A minibinder against a formylglycine-generating enzyme family protein

The binder covers a surface made mostly of loops and short stretches of strand, where aromatic side chains lie among charged ones. The target is a formylglycine-generating enzyme family protein from Mariprofundus sp. EBB-1, possibly a single domain of it, and the binder is a 69-residue helical minibinder. All structures and effects on binding here come from computation, not experiment.

Target: MVSIPAGSFLMGSEASVDRDNKPPHTVHIAAFKMMKYEVTQALYRSVTGDNPSYFKAADLPVERVSWLDVQAFIKQLNMKTGKSFRLPSEAEWEYAARAGHADRYGWDGGVEQASLSAWFGDGSKERTHPVGQKLANDFGLHDMHGNVWEWVQDCWNNSYAGAPADGSAWTTGECSKRVIRGGSWDNDVNYLGSAYRSWFSRSSRYDTLGFRLVQE

Starting binder: RRLTADELFSTPVGDLTPEELADKQELQLQMFEEQVEDLRQIEEETGGNLIPIQQHRLRASEYRVEALQ

Co-folded model of the target and the binder:
Amino acid sequence: MVSIPAGSFLMGSEASVDRDNKPPHTVHIAAFKMMKYEVTQALYRSVTGDNPSYFKAADLPVERVSWLDVQAFIKQLNMKTGKSFRLPSEAEWEYAARAGHADRYGWDGGVEQASLSAWFGDGSKERTHPVGQKLANDFGLHDMHGNVWEWVQDCWNNSYAGAPADGSAWTTGECSKRVIRGGSWDNDVNYLGSAYRSWFSRSSRYDTLGFRLVQE
Amino acid sequence: RRLTADELFSTPVGDLTPEELADKQELQLQMFEEQVEDLRQIEEETGGNLIPIQQHRLRASEYRVEALQ
Repeated sequence: MVSIPAGSFLMGSEASVDRDNKPPHTVHIAAFKMMKYEVTQALYRSVTGDNPSYFKAADLPVERVSWLDVQAFIKQLNMKTGKSFRLPSEAEWEYAARAGHADRYGWDGGVEQASLSAWFGDGSKERTHPVGQKLANDFGLHDMHGNVWEWVQDCWNNSYAGAPADGSAWTTGECSKRVIRGGSWDNDVNYLGSAYRSWFSRSSRYDTLGFRLVQE
Repeated sequence: RRLTADELFSTPVGDLTPEELADKQELQLQMFEEQVEDLRQIEEETGGNLIPIQQHRLRASEYRVEALQ
């Protein structure tokens, strides 16, 4: 876990061609702790006794987990540890991924430097990779861009009109759909932008889709 | 004895017997068929309006199903 400082940031992107990350809005984030890495297959198996992942190794991110599977995992993890882990809100996720960068990516040097920070496209060799092998961002977080898409707590809304500004999860809207962020090994660099949002059904399971946790 | 799914997927392909490889491929086919079915359901529920990452995932999953048949 790393400590993420309290702060404010502009969530979304006016420059983006996408409509679902508009209007950009200021969000106030309380301090929280975030996992340095996507939840690994080792951690997932130690809690649930199961490894649903398509690509198998202990230090790979767990994938082929639905948003619902993740909720069950969190419940078990909290019972075993006595802690209060949860999925990040979409705002917390974007704040952490940006790590103080207002531009498209959470790293210096733009698209030409993407391979230093992210597993994506042809460089991924069509698979997930062990967590923490690429450069950390300025908050000390790894793989916020690429490797696997990451579930967040929020329901899908197709714009930020009416979105929470206090860093809390947006739990209204199309709640059979849940937000995913960050891009995966299976995407080109265009899907790795800090402001890029997408969704799957909360029951969906894909070899490109995992998660990471936060705690208060 | 037969290997579990975890053993099949953790063993290098060159170390699997022909029967074990067939077992792995059957599990792989099931996994990708489930992904295709899920994306087809999403496609139906959205009136044919898969977003780009969903469309890409559907094509990739269909390719895997075809390759494993």

At the start, the binder's first two helices meet target Y54, K56 and R64, and the second runs on past target Y206 to W199. The third lies against target W149, F200, D186 and D207. Each design adds substitutions to the running best, initially the starting binder.

When Q28W, F32Y and Q54L are introduced, the predicted complex is far weaker, with no reliable pose. Binder Q28 and F32 held target Y54, and Q54 hydrogen-bonded to the backbone of target W199. Leucine cannot make that bond, though any of the three could be responsible.

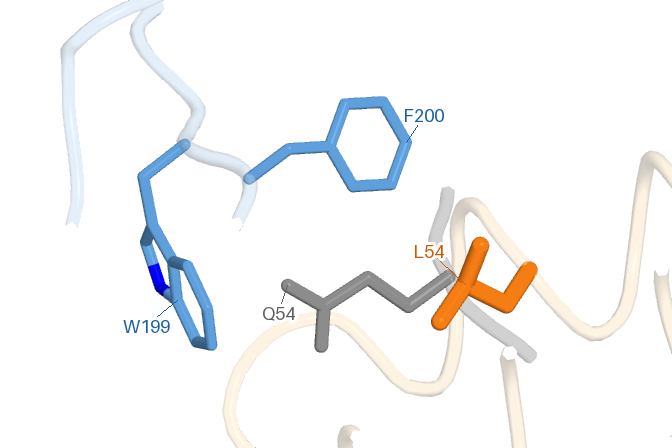
Q54L beside target W199 and F200, with the old side chain gray, the new one orange and target residues blue. Each close-up shows one of several predicted models, with close polar atoms joined by dashes; some don't hold up in repeat predictions, and the text doesn't count them.

According to the prediction, S10A, M31I and R57E make the binder better at holding the target, and this becomes the running best. Binder A10, like the serine, only grazes target K56, while I31 keeps target R64 but leaves Y54. Binder E57 gives up salt bridges to target D186 and D207 and sits near their like charges, but packs on F200 and hydrogen-bonds to T208. Binder R64 now pairs with target D207, which may compensate.

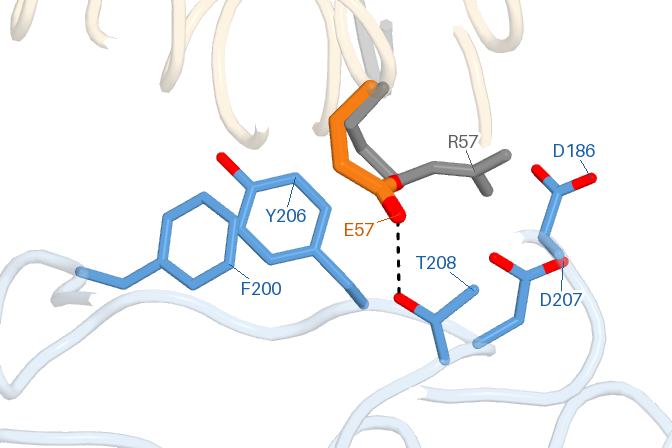
R57E among target D186, F200, Y206, D207 and T208.

Should the binder carry I31Y, D38N and A60Q, its predicted affinity will fall sharply, leaving its placement uncertain. Binder D38 hydrogen-bonded to target S204 and Y206, and neutral asparagine may accept those bonds less well. The other two add bulk near target R64 and D186.

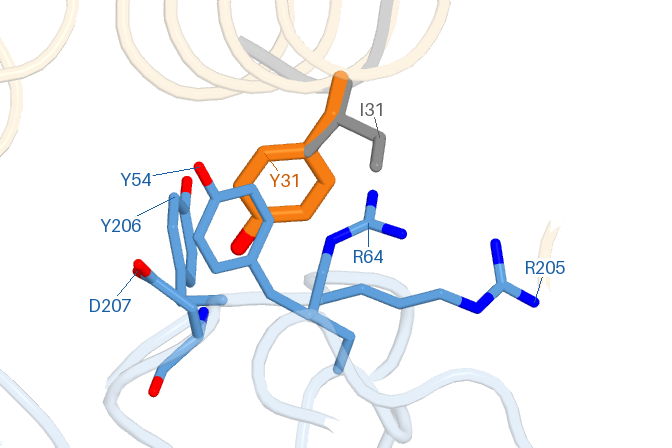
I31Y overlaid on the earlier pose, near target Y54, R64 and Y206.

Swap in F32L, I42L and P52Y and the binder is expected to end up much weaker, with no dependable pose. Binder F32 lay against target Y54 and I42 against W199, and leucine may fit either ring less well. Tyrosine also adds bulk where binder P52 just brushed target Y191 and Y196.

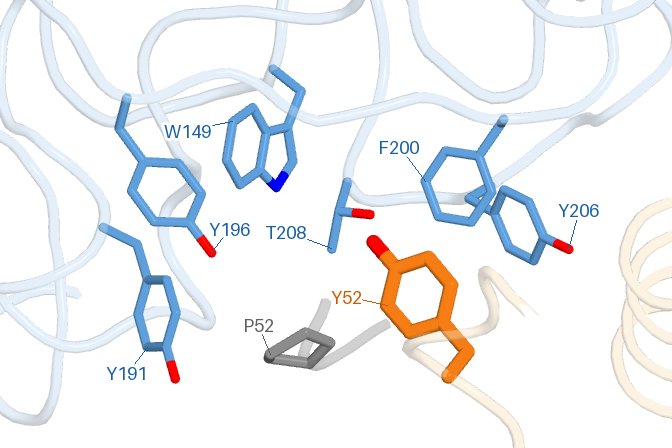
P52Y overlaid on the earlier pose, near target Y191 and Y196.

Grafting Q28N, I53E and R64E onto the running best greatly loosens its modelled grip, and the pose becomes doubtful. Binder I53 sat among target W149, Y191, Y196 and F200, an aromatic pocket likely to disfavor a charge. Binder E64 would repel target D207, and N28 may fall short of target Y54.

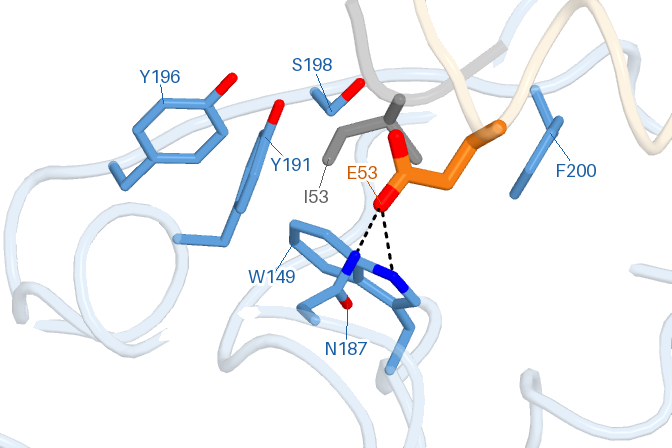
I53E among target W149, Y191, Y196 and F200.

When F9Y, A10W and R64L are introduced, the computed complex is much weaker and its arrangement unclear. The first two enlarge side chains beside target K56. Leucine removes the salt bridge from binder R64 to target D207.

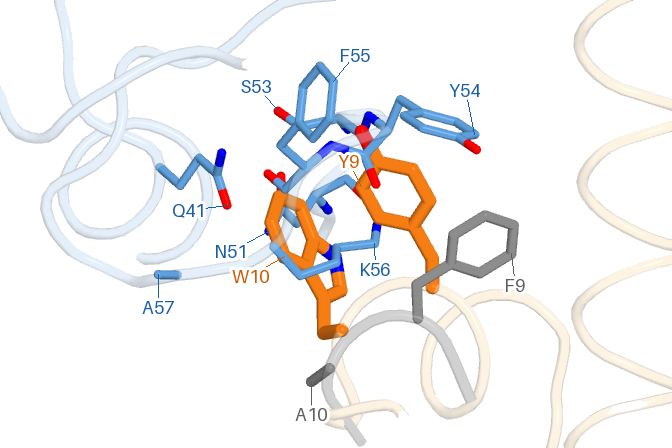
F9Y and A10W overlaid on the earlier pose, near target Y54 and K56.

According to the prediction, Q35R, D38G and E57D make the binder far worse at holding the target, with no settled pose. Binder Q35 and D38 both rested on target Y206. Glycine removes the D38 hydrogen bonds and may destabilize the helix, while the shorter D57 may miss target T208.

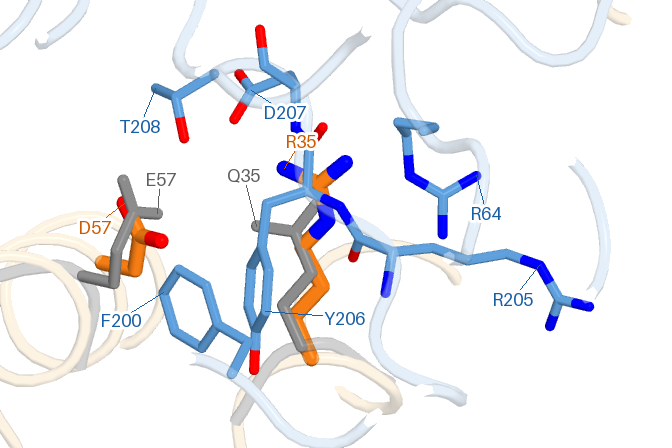
E57D and Q35R overlaid on the earlier pose, near target Y206, D207 and T208.

Should the binder carry F9L and Q28E, its affinity is predicted to rise, and both are carried forward. Binder L9 still packs on target Y54 and K56, and E28 keeps the packing and hydrogen bond to Y54. Carboxylate may be the better acceptor for that hydroxyl. Elsewhere, binder Q35 gains a bond to the backbone of target D207 and E57 reaches target Y206, suggesting a closer fit.

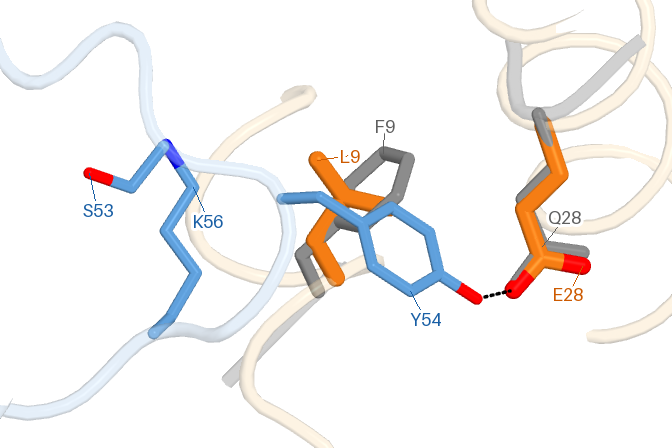
F9L and Q28E beside target S53, Y54 and K56.

Swap in D6I and Q54N and the modelled binder ends up far weaker, without a trustworthy pose. Isoleucine cannot keep the salt bridges from binder D6 to target R45 and K56. Asparagine retains the amide of binder Q54 but may be too short for the backbone of target W199.

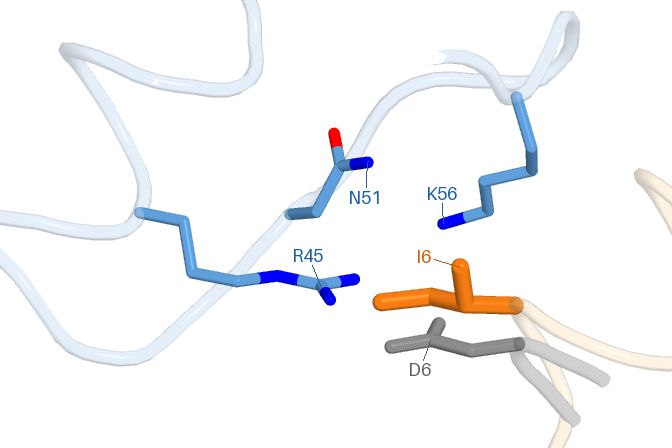
D6I overlaid on the earlier pose, near target R45 and K56.

Grafting Q35R and R64N onto the running best is predicted to loosen its grip severely, leaving the pose unresolved. Binder Q35 hydrogen-bonded to target R64, so arginine there would bring positive charges together. Binder N64 also forfeits the salt bridge to target D207.

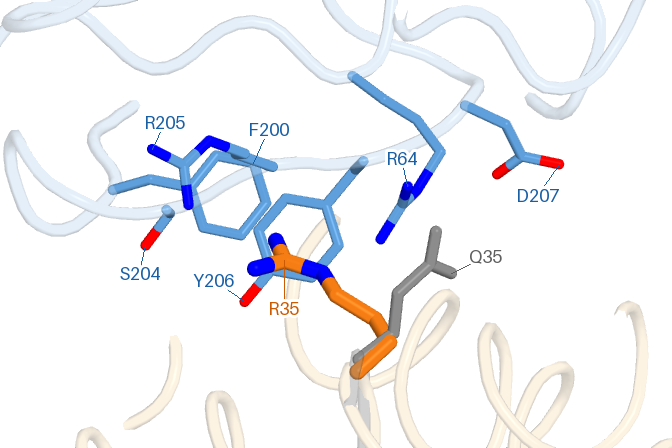
Q35R overlaid on the earlier pose, near target R64, Y206 and D207.

When D6Y, E34D and Q35L are introduced, the predicted complex is much weaker and cannot be placed reliably. The binder loses the charge at position 6 and the hydrogen-bonding amide at 35. Its shortened D34 may also struggle to keep the salt bridge to target R64.

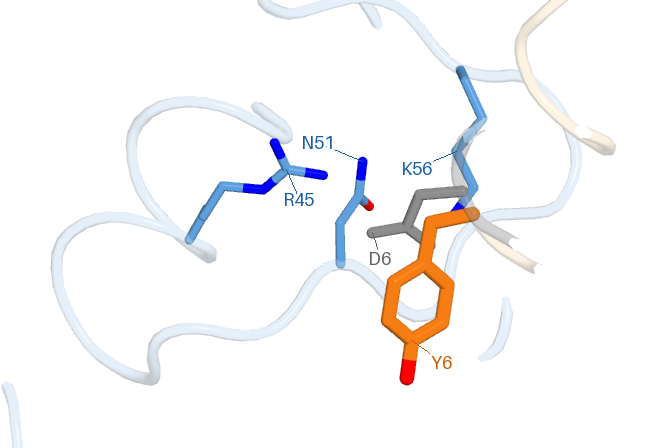
D6Y overlaid on the earlier pose, near target R45 and K56.

According to the prediction, L9Q, E34R and Q35V make the binder much worse at holding the target, with its position in doubt. Binder R34 would repel target R64, which E34 attracted, and V35 cannot hydrogen-bond to it. Binder Q9 turns the greasy contact with target Y54 polar.

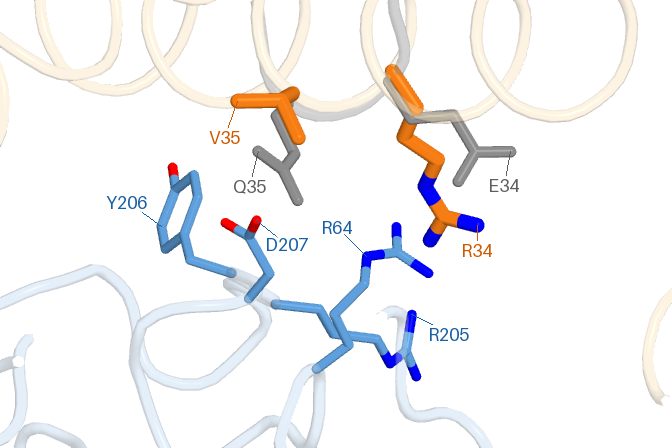
Q35V and E34R overlaid on the earlier pose, near target R64 and Y206.

Should the binder carry E28F, I31A and I42L, its computed affinity will drop steeply, with no convincing pose. Phenylalanine cannot hydrogen-bond to target Y54, and alanine offers little to pack on target R64. Leucine again changes the shape presented to target W199.

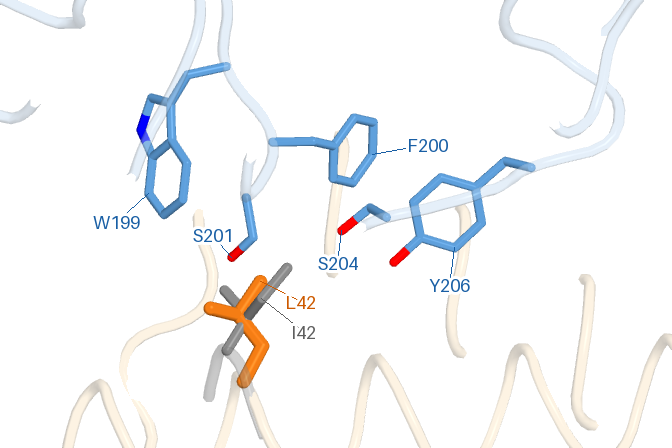
I42L near target W199, F200 and S201.

Swap in Q35R, I53E and Q54E and the binder is predicted to end up far weaker, its pose uncertain. Adjacent negative charges would face the aromatic patch around target F200, probably at a cost in shed water. Binder R35 again risks repelling target R64.

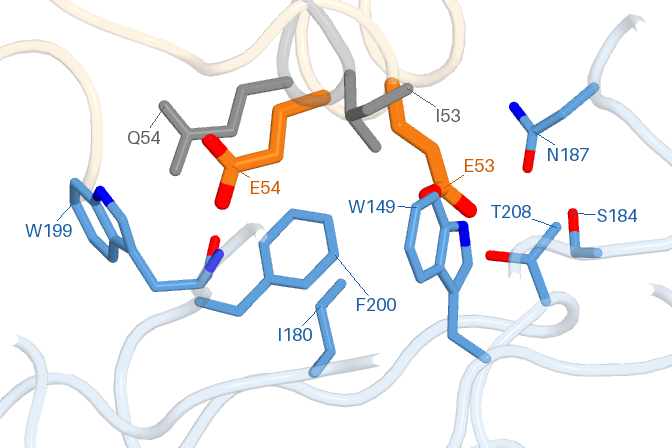
I53E and Q54E overlaid on the earlier pose, near target W149, W199 and F200.

Grafting L9W and T46V onto the running best loosens its predicted grip. Binder V46 packs on target W199 as threonine did. Binder W9 keeps target Y54 and K56 and adds a bond to the Y54 backbone, but binder D6 and A10 lose K56. The large ring may be displacing its neighbors.

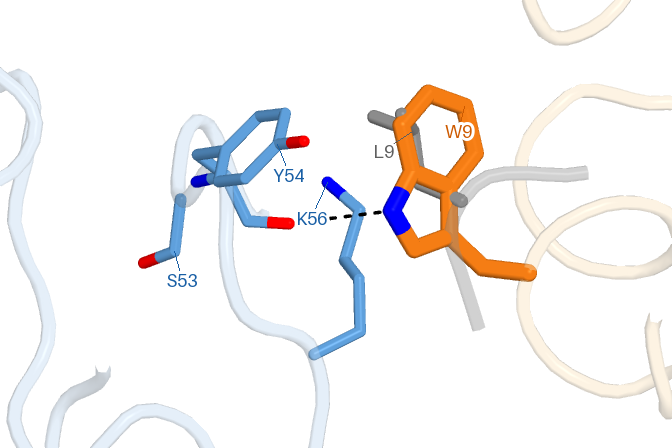
L9W beside target S53, Y54 and K56.

When I42L, I51S and H56F are introduced, the modelled complex is far weaker and lacks a credible pose. Binder I42 and I51 both packed on target W199, and serine offers little hydrophobic surface. Phenylalanine cannot replace the hydrogen bonds from binder H56 to the side chain and backbone of target D186.

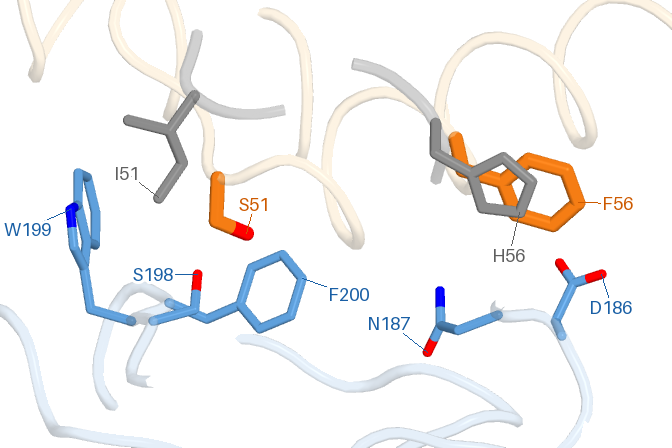
H56F and I51S overlaid on the earlier pose, near target D186 and W199.

According to the prediction, L3M, T46V and S61N make the binder better at holding the target, giving a new running best. Binder positions 3 and 61 make no lasting target contact before or after. Binder V46 stays on target W199, whose ring may prefer a methyl to a hydroxyl, and binder Q35 adds a bond to the side chain of target D207. The contacts do not single out a cause, but they make L9W the likelier culprit in the earlier pairing with T46V.

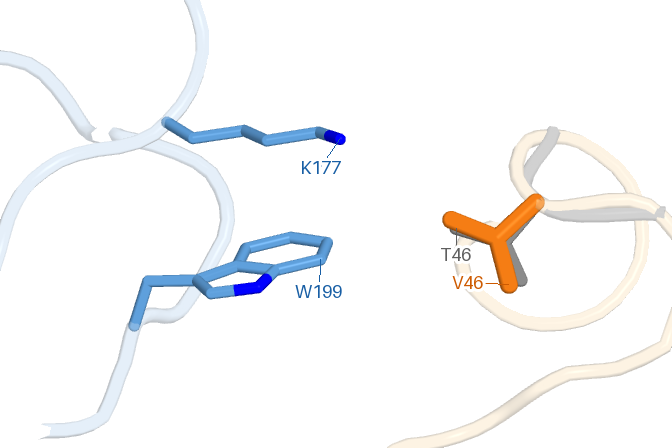
T46V beside target K177 and W199.

Should the binder carry L39F and I53Y, its expected affinity will fall a long way. Binder F39 keeps target Y206 and adds F200. Binder Y53 hydrogen-bonds to target W149 and reaches N187 but leaves Y196 and S198. Binder I51, Q54 and H56 each lose a contact too, suggesting that the larger rings unseat the third helix.

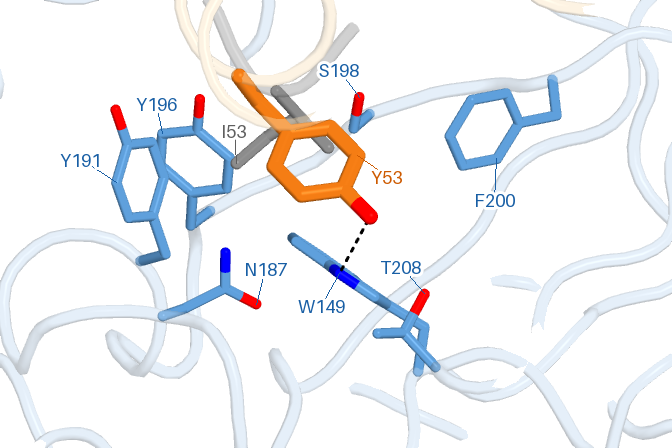
I53Y among target W149, N187, Y191, Y196 and F200.

The best design overall carries L3M, F9L, S10A, Q28E, M31I, T46V, R57E and S61N. It is predicted to bind far better than the start, with a confidently modelled interface.

Final binder: RRMTADELLATPVGDLTPEELADKQELELQIFEEQVEDLRQIEEEVGGNLIPIQQHELRANEYRVEALQ

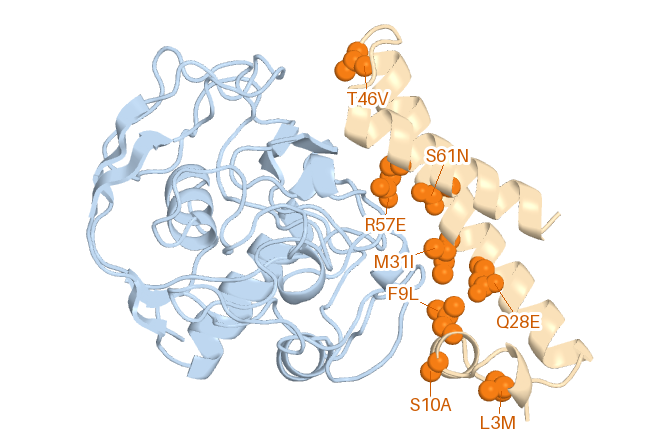
The final complex, with the target pale blue, the binder pale orange and side chains that differ from the start as orange spheres.

Because substitutions came in groups, each preference is an inference. The predictions favor moderately sized hydrophobic side chains against the target's rings: binder I53 in the pocket of W149, Y191, Y196 and F200, binder I42, V46 and I51 on W199, and binder L39 on Y206. Target Y54 is well served by binder L9 and F32, with E28 accepting a hydrogen bond.

Around that packing, the predictions favor acids at binder 6 and 34 for target K56 and R64, and binder D38 for target S204 and Y206. They keep binder Q35 and R64 for target D207, Q54 for the backbone of target W199 and H56 for target D186, and they accept binder E57 on target T208 despite the nearby acids. They disfavor designs that put a charge or a larger ring at binder 53, tryptophan at 9 or arginine at 34 or 35, and those that shorten or remove these polar anchors.